Side-chain replacements in a nanobody against a bacterial short-chain dehydrogenase/reductase

The target was a bacterial short-chain dehydrogenase/reductase (SDR), represented by this sequence: MTANTQTQKQSSDTKLLENRVALVTGASRGIGAATAKLLASHGAAVGVNYYSSESAAQEVVDEITTNGGKAIAKT

The starting nanobody, numbered sequentially rather than by an antibody scheme, was: QVQLVESGGGLVQAGGSLRLSCAASESTFSIDGFGWFRQAPGPEREFVATIVQRNGVTYYRNSVKGRFTISRDNAKNTVYLQMNNMKPEDTAVYYCAAEKILLGESISVQDYWGQGTQVTVSS

In silico complex, binder last:
């Protein structure tokens, strides 16, 4: 599972992924869902990619945005 | 590199409680996030709960909110899942997972899994 961006290194006391964008494949469930939430908690805008379950992906997005993060569901 | 060992699984009656433990071989401060996942009979492993190591923020699957609590004890390098008011639908093999963010030209995440512990809820 991989996100691909370019960024300048920042200290661990700030949002590590501020202004970065990540696409998390298989992110509607399993470890991908956890990864999406982790990256969003560090400041990334996260694309939650899914194969078959838009509703599961939207649940991940909703949880991220409820906690102040940025995410969208995406095929 | 990181080894995770789950314990605390078993048989419980509906309405009962169990606490799962996940001992990590490295300091929890070297890991960016921990989670619990479960797999019932069938092909799908589903997210249950995660905790972000840096700030302690937690996330839960909707069906377990209010019943399950993820927590950590950094001194013991251990993550817990307290499961209350358990239902037959909670029956599954529960897996502990750890994630470490790796920074380079791109972001990647290294995933580590435990071997799983069986939880069975009888009605």
């Amino acid at each position: 599972m991989t996100a691909n961006t370019q960024t300048q290194k920042q200290s661990s006391d700030t949002k590590l992924l501020e202004n970065r964008v990540a696409l998390v494949t298989g992110a509607s469930r399993g470890i991908g869902a956890a990864t999406a939430k982790l990256l969003a908690s560090h400041g990334a805008a996260v694309g939650v990619n899914y194969y078959s379950s838009e509703s599961a992906a939207q649940e991940v997005v909703d949880e991220i945005t409820t906690n102040g993060g940025k995410a969208i569901a995406k095929t | 590199q990181v080894q995770l060992v789950e314990s605390g699984g078993g048989l419980v009656q509906a309405g009962g409680s169990l606490r799962l433990s996940c001992a990590a071989s490295e300091s929890t401060f070297s890991i960016d996030g921990f989670g619990w996942f479960r797999q019932a009979p069938g092909p799908e492993r589903e997210f249950v709960a995660t905790i972000v190591q840096r700030n302690g923020v937690t996330y839960y699957r909707n069906s377990v909110k209010g019943r399950f609590t993820i927590s950590r004890d950094n001194a013991k390098n251990t993550v817990y899942l307290q499961m209350n008011n358990m239902k037959p639908e909670d029956t599954a093999v529960y897996y502990c997972a750890a994630e470490k963010i790796l920074l380079g030209e791109s972001i990647s995440v290294q995933d580590y899994w435990g071997q799983g512990t069986q939880v069975t809820v009888s009605s």

All structures and binding effects here are model predictions, and experiments might show otherwise.

Trial 1. The starting nanobody served as the first template, the best design so far. E to R at position 105 reversed the charge of a CDR3 residue that grazed target T5 and R20. Predicted binding was essentially unchanged, and the template stayed. The arginine only brushed target T7, suggesting that charge mattered little at this peripheral site.

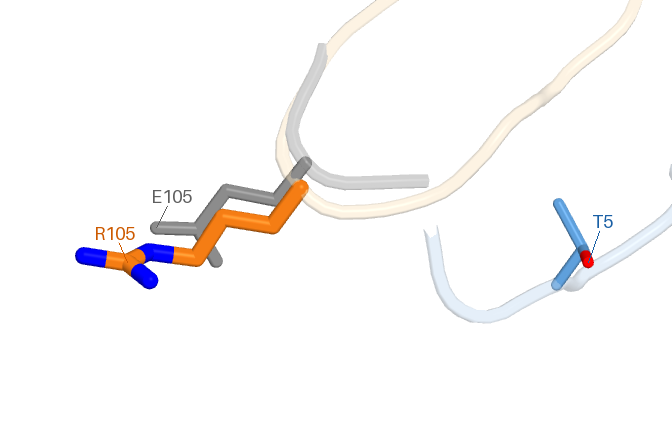
E to R at position 105 near target T5, with the old side chain gray, the new one orange and the target blue. Dashes in these pictures mark polar contacts in a single prediction; the discussion ignores those that don't recur across predictions.

Trial 2. Y to N at position 59 in CDR2 was paired with S to T at position 106 in CDR3. The tyrosine had rested against target K37, E63 and N67, while the serine skimmed target T5 and R20. The variant was predicted to bind more weakly and was dropped. It could not be placed reliably on the target; loss of the ring was a plausible but unisolated cause.

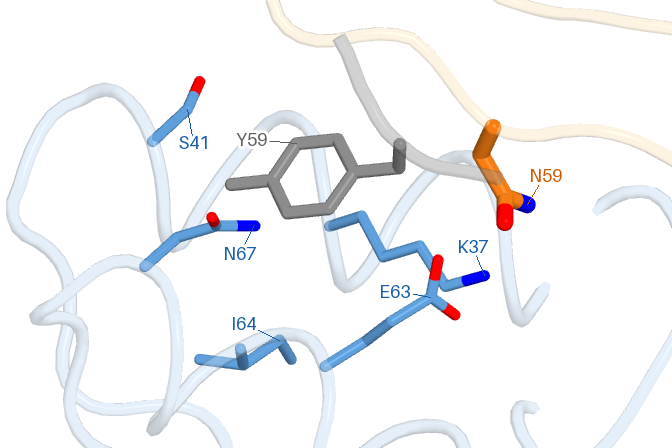
Y to N at position 59, with target K37, E63 and N67.

Trial 3. Y to A at position 59, made alone, removed the ring lying against target K37, E63 and N67. Predicted affinity was lower, so the template kept Y59. No dependable complex emerged, but a methyl group probably could not cover these helical residues as the ring had.

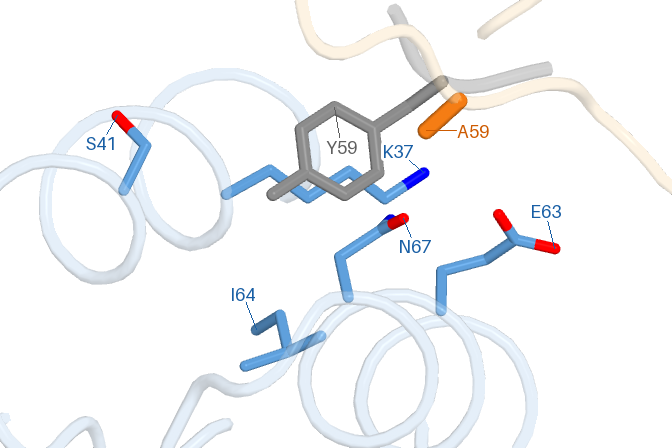
Y to A at position 59, with target K37, E63 and N67.

Trial 4. R to A at position 54 shortened a CDR2 residue in marginal contact with target K15, S41 and H42. This replacement was predicted to boost binding and entered the template. The alanine made only light contact with target D13, T14 and H42, so the benefit may have come from removing a bulky, positive side chain near target K15.

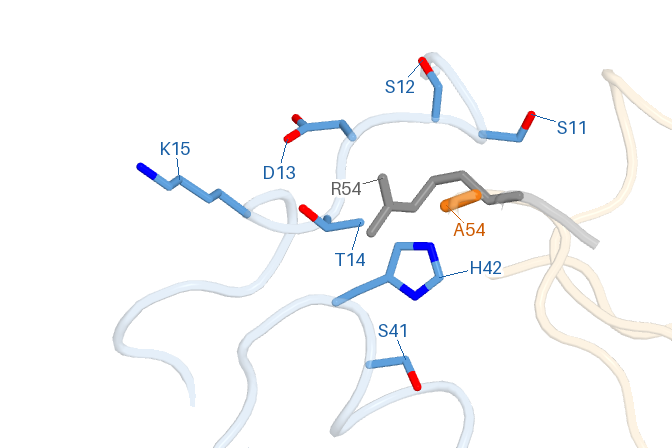
R to A at position 54, with target D13, T14, K15, S41 and H42.

Trial 5. V to I at position 52 in CDR2 accompanied E to M at position 99 in CDR3. The valine had touched target L38 and S41; the glutamate had lain against target I31, T35 and L38, hydrogen bonding to T35. Predicted binding was improved, and both were carried forward. I52 kept the valine's partners, while M99 met target I31, A34 and L38. Binder F47 also gained contact with target A34 and K37, and binder V109 with target L38. Methionine probably suited this largely nonpolar helix face better than a carboxylate, although the larger isoleucine may also have contributed.

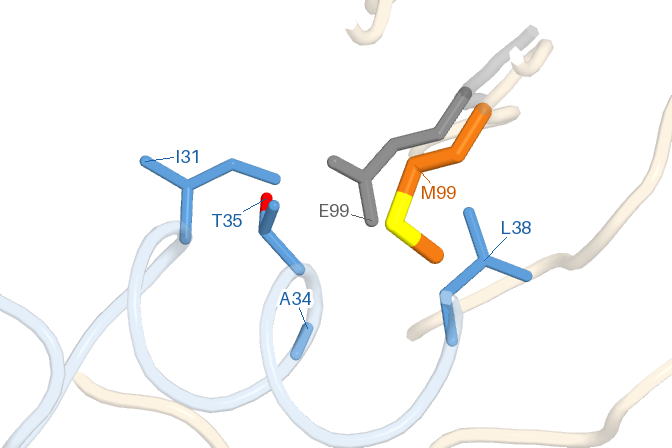
E to M at position 99, with target I31, A34, T35 and L38.

Trial 6. I to L at position 107 moved the branch point of a CDR3 side chain nestled against target L17, R20 and L39. Predicted affinity was about the same, and the template retained I107. The leucine lost target L39 while the backbone of binder G104 gained a hydrogen bond to target R20, changes that may have offset each other.

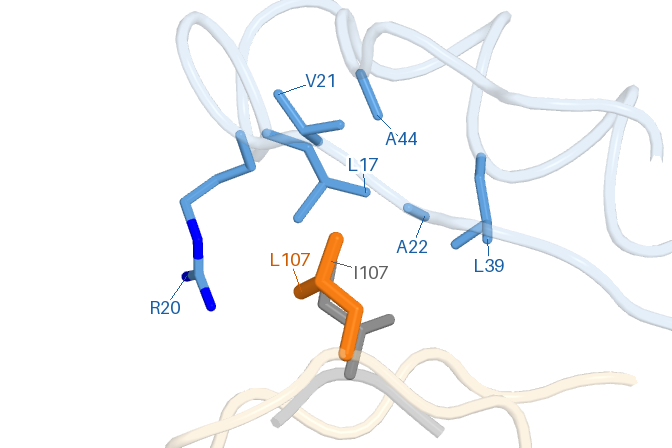
I to L at position 107, with target L17, R20 and L39.

Trial 7. S to E at position 106 put a negative charge where serine had grazed target R20. Predicted binding hardly changed, and the replacement was set aside. The glutamate formed no lasting contact, so the nearby opposite charge was evidently not enough to produce a salt bridge.

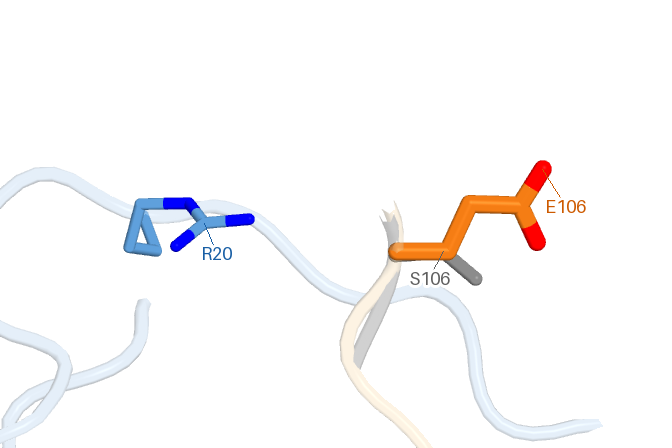
S to E at position 106, with target R20.

Trial 8. I to F at position 107 introduced a ring where isoleucine had met target L17, R20 and L39. With predicted affinity roughly level, the template stood. The phenylalanine kept those partners and also reached V21 and A22 on a target strand. The site seemed to accept several hydrophobic shapes without rewarding extra contact.

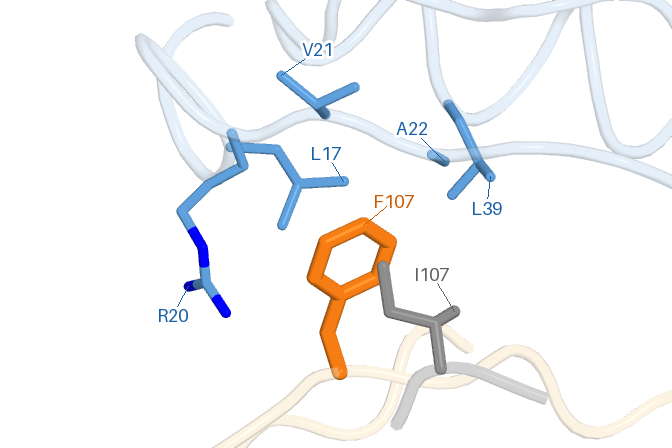
I to F at position 107, with target L17, R20, V21, A22 and L39.

Trial 9. D to V at position 111 altered a CDR3 residue that scarcely reached target I31. The variant was predicted to bind more tightly and became the template. The valine settled against target I31, although binder F47 lost its contact with target K37. A nonpolar side chain was probably a better neighbor for isoleucine than a carboxylate, which prefers to stay hydrated.

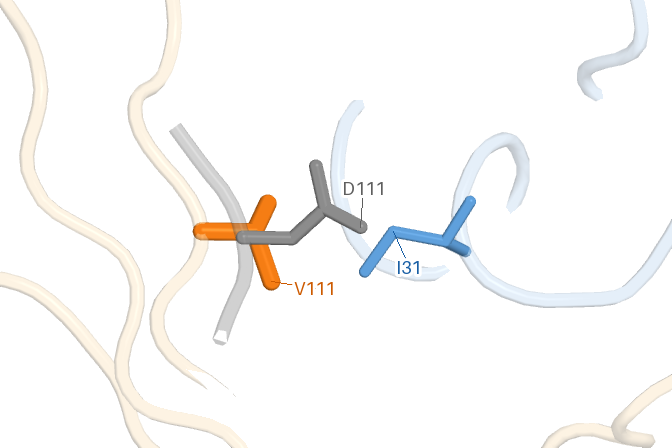
D to V at position 111, with target I31.

Trial 10. The replacements were Y to T at position 59, M to L at position 99, G to P at position 104 and V to I at position 109. On the target, Y59 had contacted K37, E63 and N67; M99 had contacted I31, A34 and L38; and V109 had contacted T35, L38 and L39. Binder G104 had no stable partner. Predicted binding was greatly reduced, and none was kept. Without a trustworthy modelled complex the cause remained open, though ring loss and a proline constraining CDR3 were candidates.

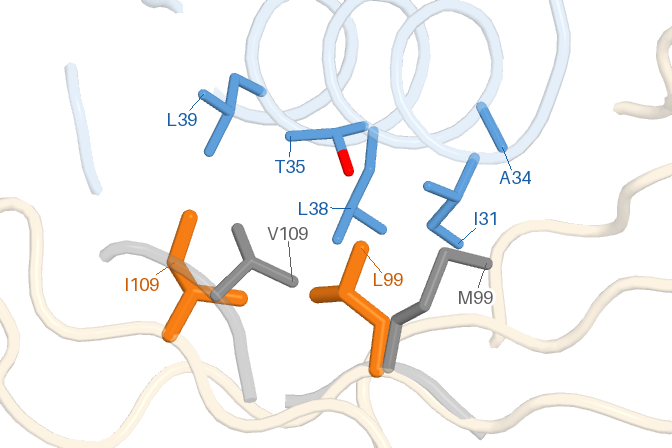
M to L at position 99 and V to I at position 109, overlaid on the template's pose, with target I31, A34, T35, L38 and L39.

Trial 11. F to Y at position 29 and D to A at position 32, both in CDR1, joined V to P at position 57 in CDR2 and L to F at position 103 in CDR3. The F29 backbone had hydrogen bonded to target S11, and D32 had formed a salt bridge with target K9 while touching L38. V57 had skimmed target N67, and L103 had leaned on target L16. Predicted affinity was far lower, and the set was discarded. The binding geometry was uncertain; a lost salt bridge, a distorted CDR2 or crowding at target L16 could each have contributed.

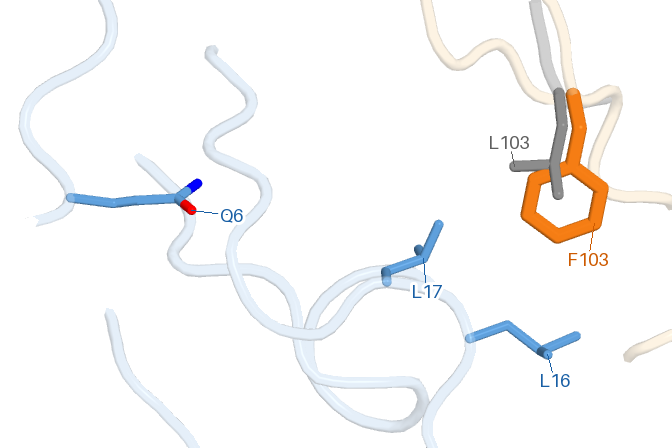
L to F at position 103, with target Q6, L16 and L17.

Trial 12. This trial combined S to G at position 30, A to G at position 54, Y to T at position 59 and G to S at position 104. In the template, S30 brushed target Q8, A54 lay against target S12, Y59 covered target K37, E63 and N67, and G104 had no regular partner. The combination was predicted to diminish binding sharply and was not adopted. T59 reached only target K37, and the other new residues made no persistent contact. Binder F47 traded target A34 for K37, binder N55 lost target T14, and binder I101 lost target L17. The smaller footprint at position 59 fitted a need for a ring, though the new glycines may also have loosened the loops.

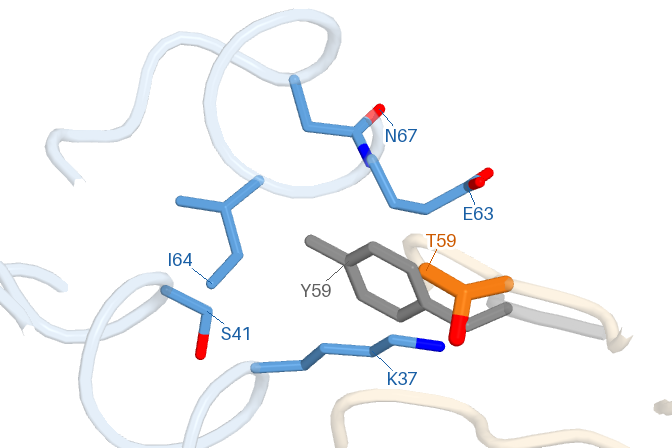
Y to T at position 59, with target K37, E63 and N67.

Trial 13. D to E at position 32 came with I to S at position 101, G to N at position 104 and V to P at position 109. I101, in CDR3, had sat among target L16, L17, L38, L39 and H42, its backbone hydrogen bonded to K9. D32 had engaged target K9 and L38, V109 had touched target T35, L38 and L39, and G104 had no consistent contact. The variant was predicted to bind much more weakly, leaving the template in place. No reliable arrangement was found, but stripping hydrophobic bulk from the target's leucine cluster was a likely contributor.

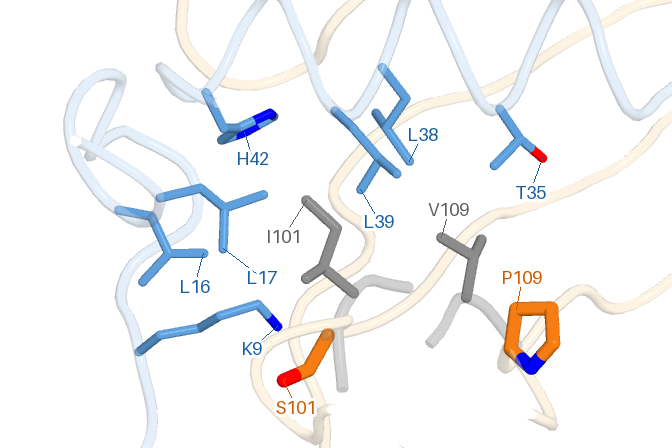
I to S at position 101 and V to P at position 109, overlaid on the template's pose, with target L16, L17, T35, L38, L39 and H42.

Trial 14. Y to F at position 59 was combined with E to A at position 105, S to E at position 106 and I to L at position 107. Y59 had covered target K37, E63 and N67, E105 and S106 had grazed target R20, and I107 had met target L17, R20 and L39. Predicted affinity was higher, and all four entered the template. F59 kept the tyrosine's contacts, E106 only brushed target R20, and L107 lost target L39. The backbones of binder G104 and A105 now hydrogen bonded to target R20. Because the replacements at 106 and 107 had each been neutral in an earlier template, the gain may have come from F59, A105 or a joint adjustment of the loop.

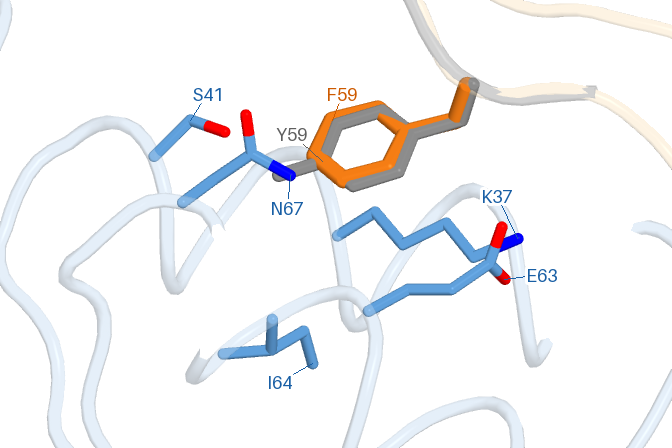
Y to F at position 59, with target K37, E63 and N67.

Trial 15. F to R at position 59 exchanged the ring against target K37, E63 and N67 for a flexible, positive side chain. Predicted binding was severely reduced, and F59 stayed. The variant had no well-defined position on the target. Although arginine might have paired with target E63, this result, like those with alanine, asparagine and threonine, suggested a preference for an aromatic ring.

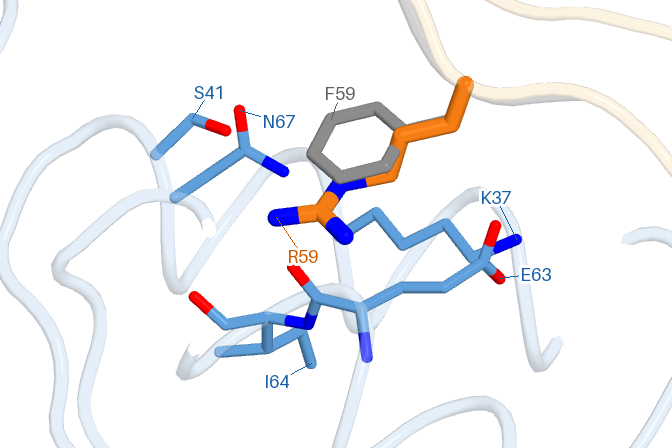
F to R at position 59, overlaid on the template's pose, with target K37, E63 and N67.

Trial 16. A to R at position 54 and F to Y at position 59 restored two starting residues. The alanine had lightly touched target S12, D13, T14 and H42, and the phenylalanine had rested on target K37, E63 and N67. The pair was predicted to diminish binding and was dropped. Y59 kept the ring's contacts, but R54 grazed only target H42, and binder N55 lost target T14. Together with trial 4, this pointed to the arginine, without excluding a cost from the hydroxyl.

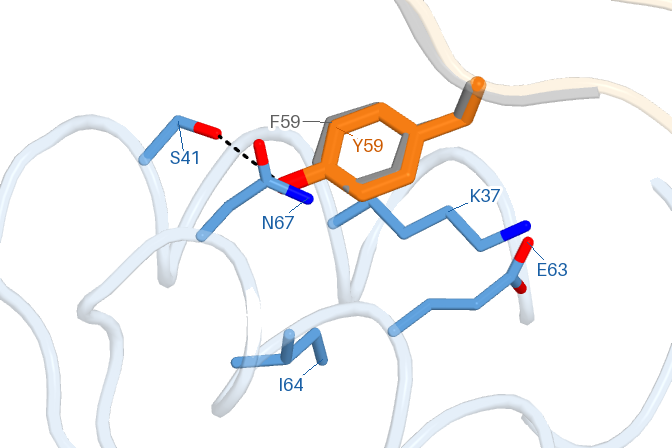
F to Y at position 59, with target K37, E63 and N67.

Trial 17. E to W at position 106 enlarged a residue in slight contact with target R20. Predicted affinity was lower, and the template kept E106. The tryptophan found no stable partner, and binder G104 and A105 lost their backbone hydrogen bonds to target R20. Its bulk, or the loss of negative charge, may have shifted the loop.

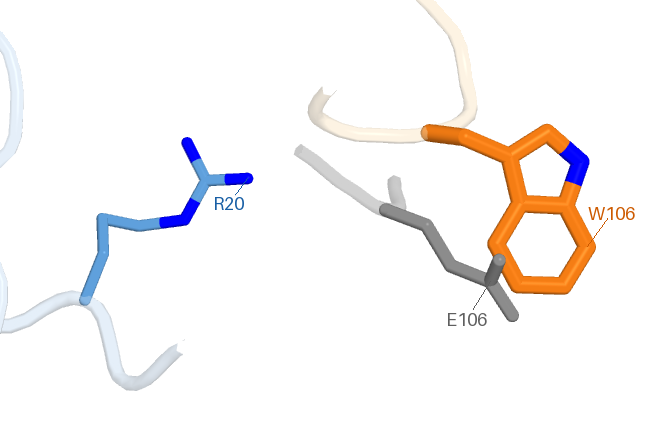
E to W at position 106, with target R20.

The best design came from trial 14 and was predicted to bind far more tightly than the start. Its new residues were I52, A54, F59, M99, A105, E106, L107 and V111, giving this sequence: QVQLVESGGGLVQAGGSLRLSCAASESTFSIDGFGWFRQAPGPEREFVATIIQANGVTFYRNSVKGRFTISRDNAKNTVYLQMNNMKPEDTAVYYCAAMKILLGAELSVQVYWGQGTQVTVSS

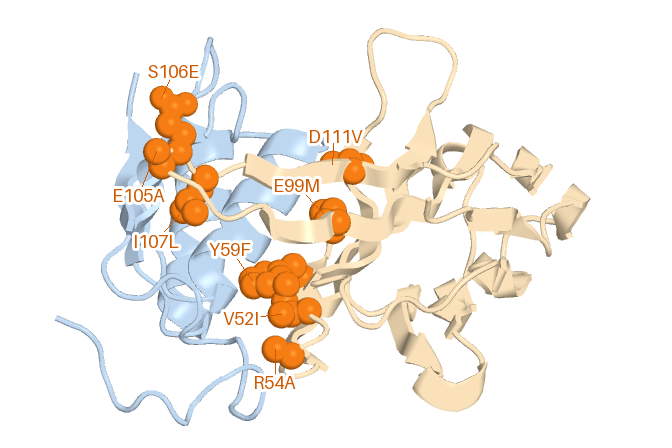
The whole final complex, with the target pale blue, the binder pale orange and side chains that differ from the start as orange spheres.

Overall, the predictions favored nonpolar coverage of the target's helical face and neighboring leucines. Binder I101 sat among target L16, L17, L38, L39 and H42, flanked by binder I52, L103, L107 and V109. Binder M99 and V111, with framework F37, F47 and W113, covered the patch around target G30, I31 and A34. Position 59 favored an aromatic ring against target K37, E63 and N67, position 54 favored alanine over arginine, and position 107 accepted isoleucine, leucine or phenylalanine.

Polar contacts completed the modelled interface: the CDR3 backbone at 104 and 105 bonded to target R20, binder N62 hydrogen bonded to target E59, and binder E44 and K65 formed salt bridges with target R29 and E63, respectively. The predictions argued against a nonaromatic residue at 59, arginine at 54, tryptophan at 106 and aspartate at 111. Less certainly, because they were compared only in combinations, they also disfavored glutamate at 99, serine at 101 and new prolines in the binding loops.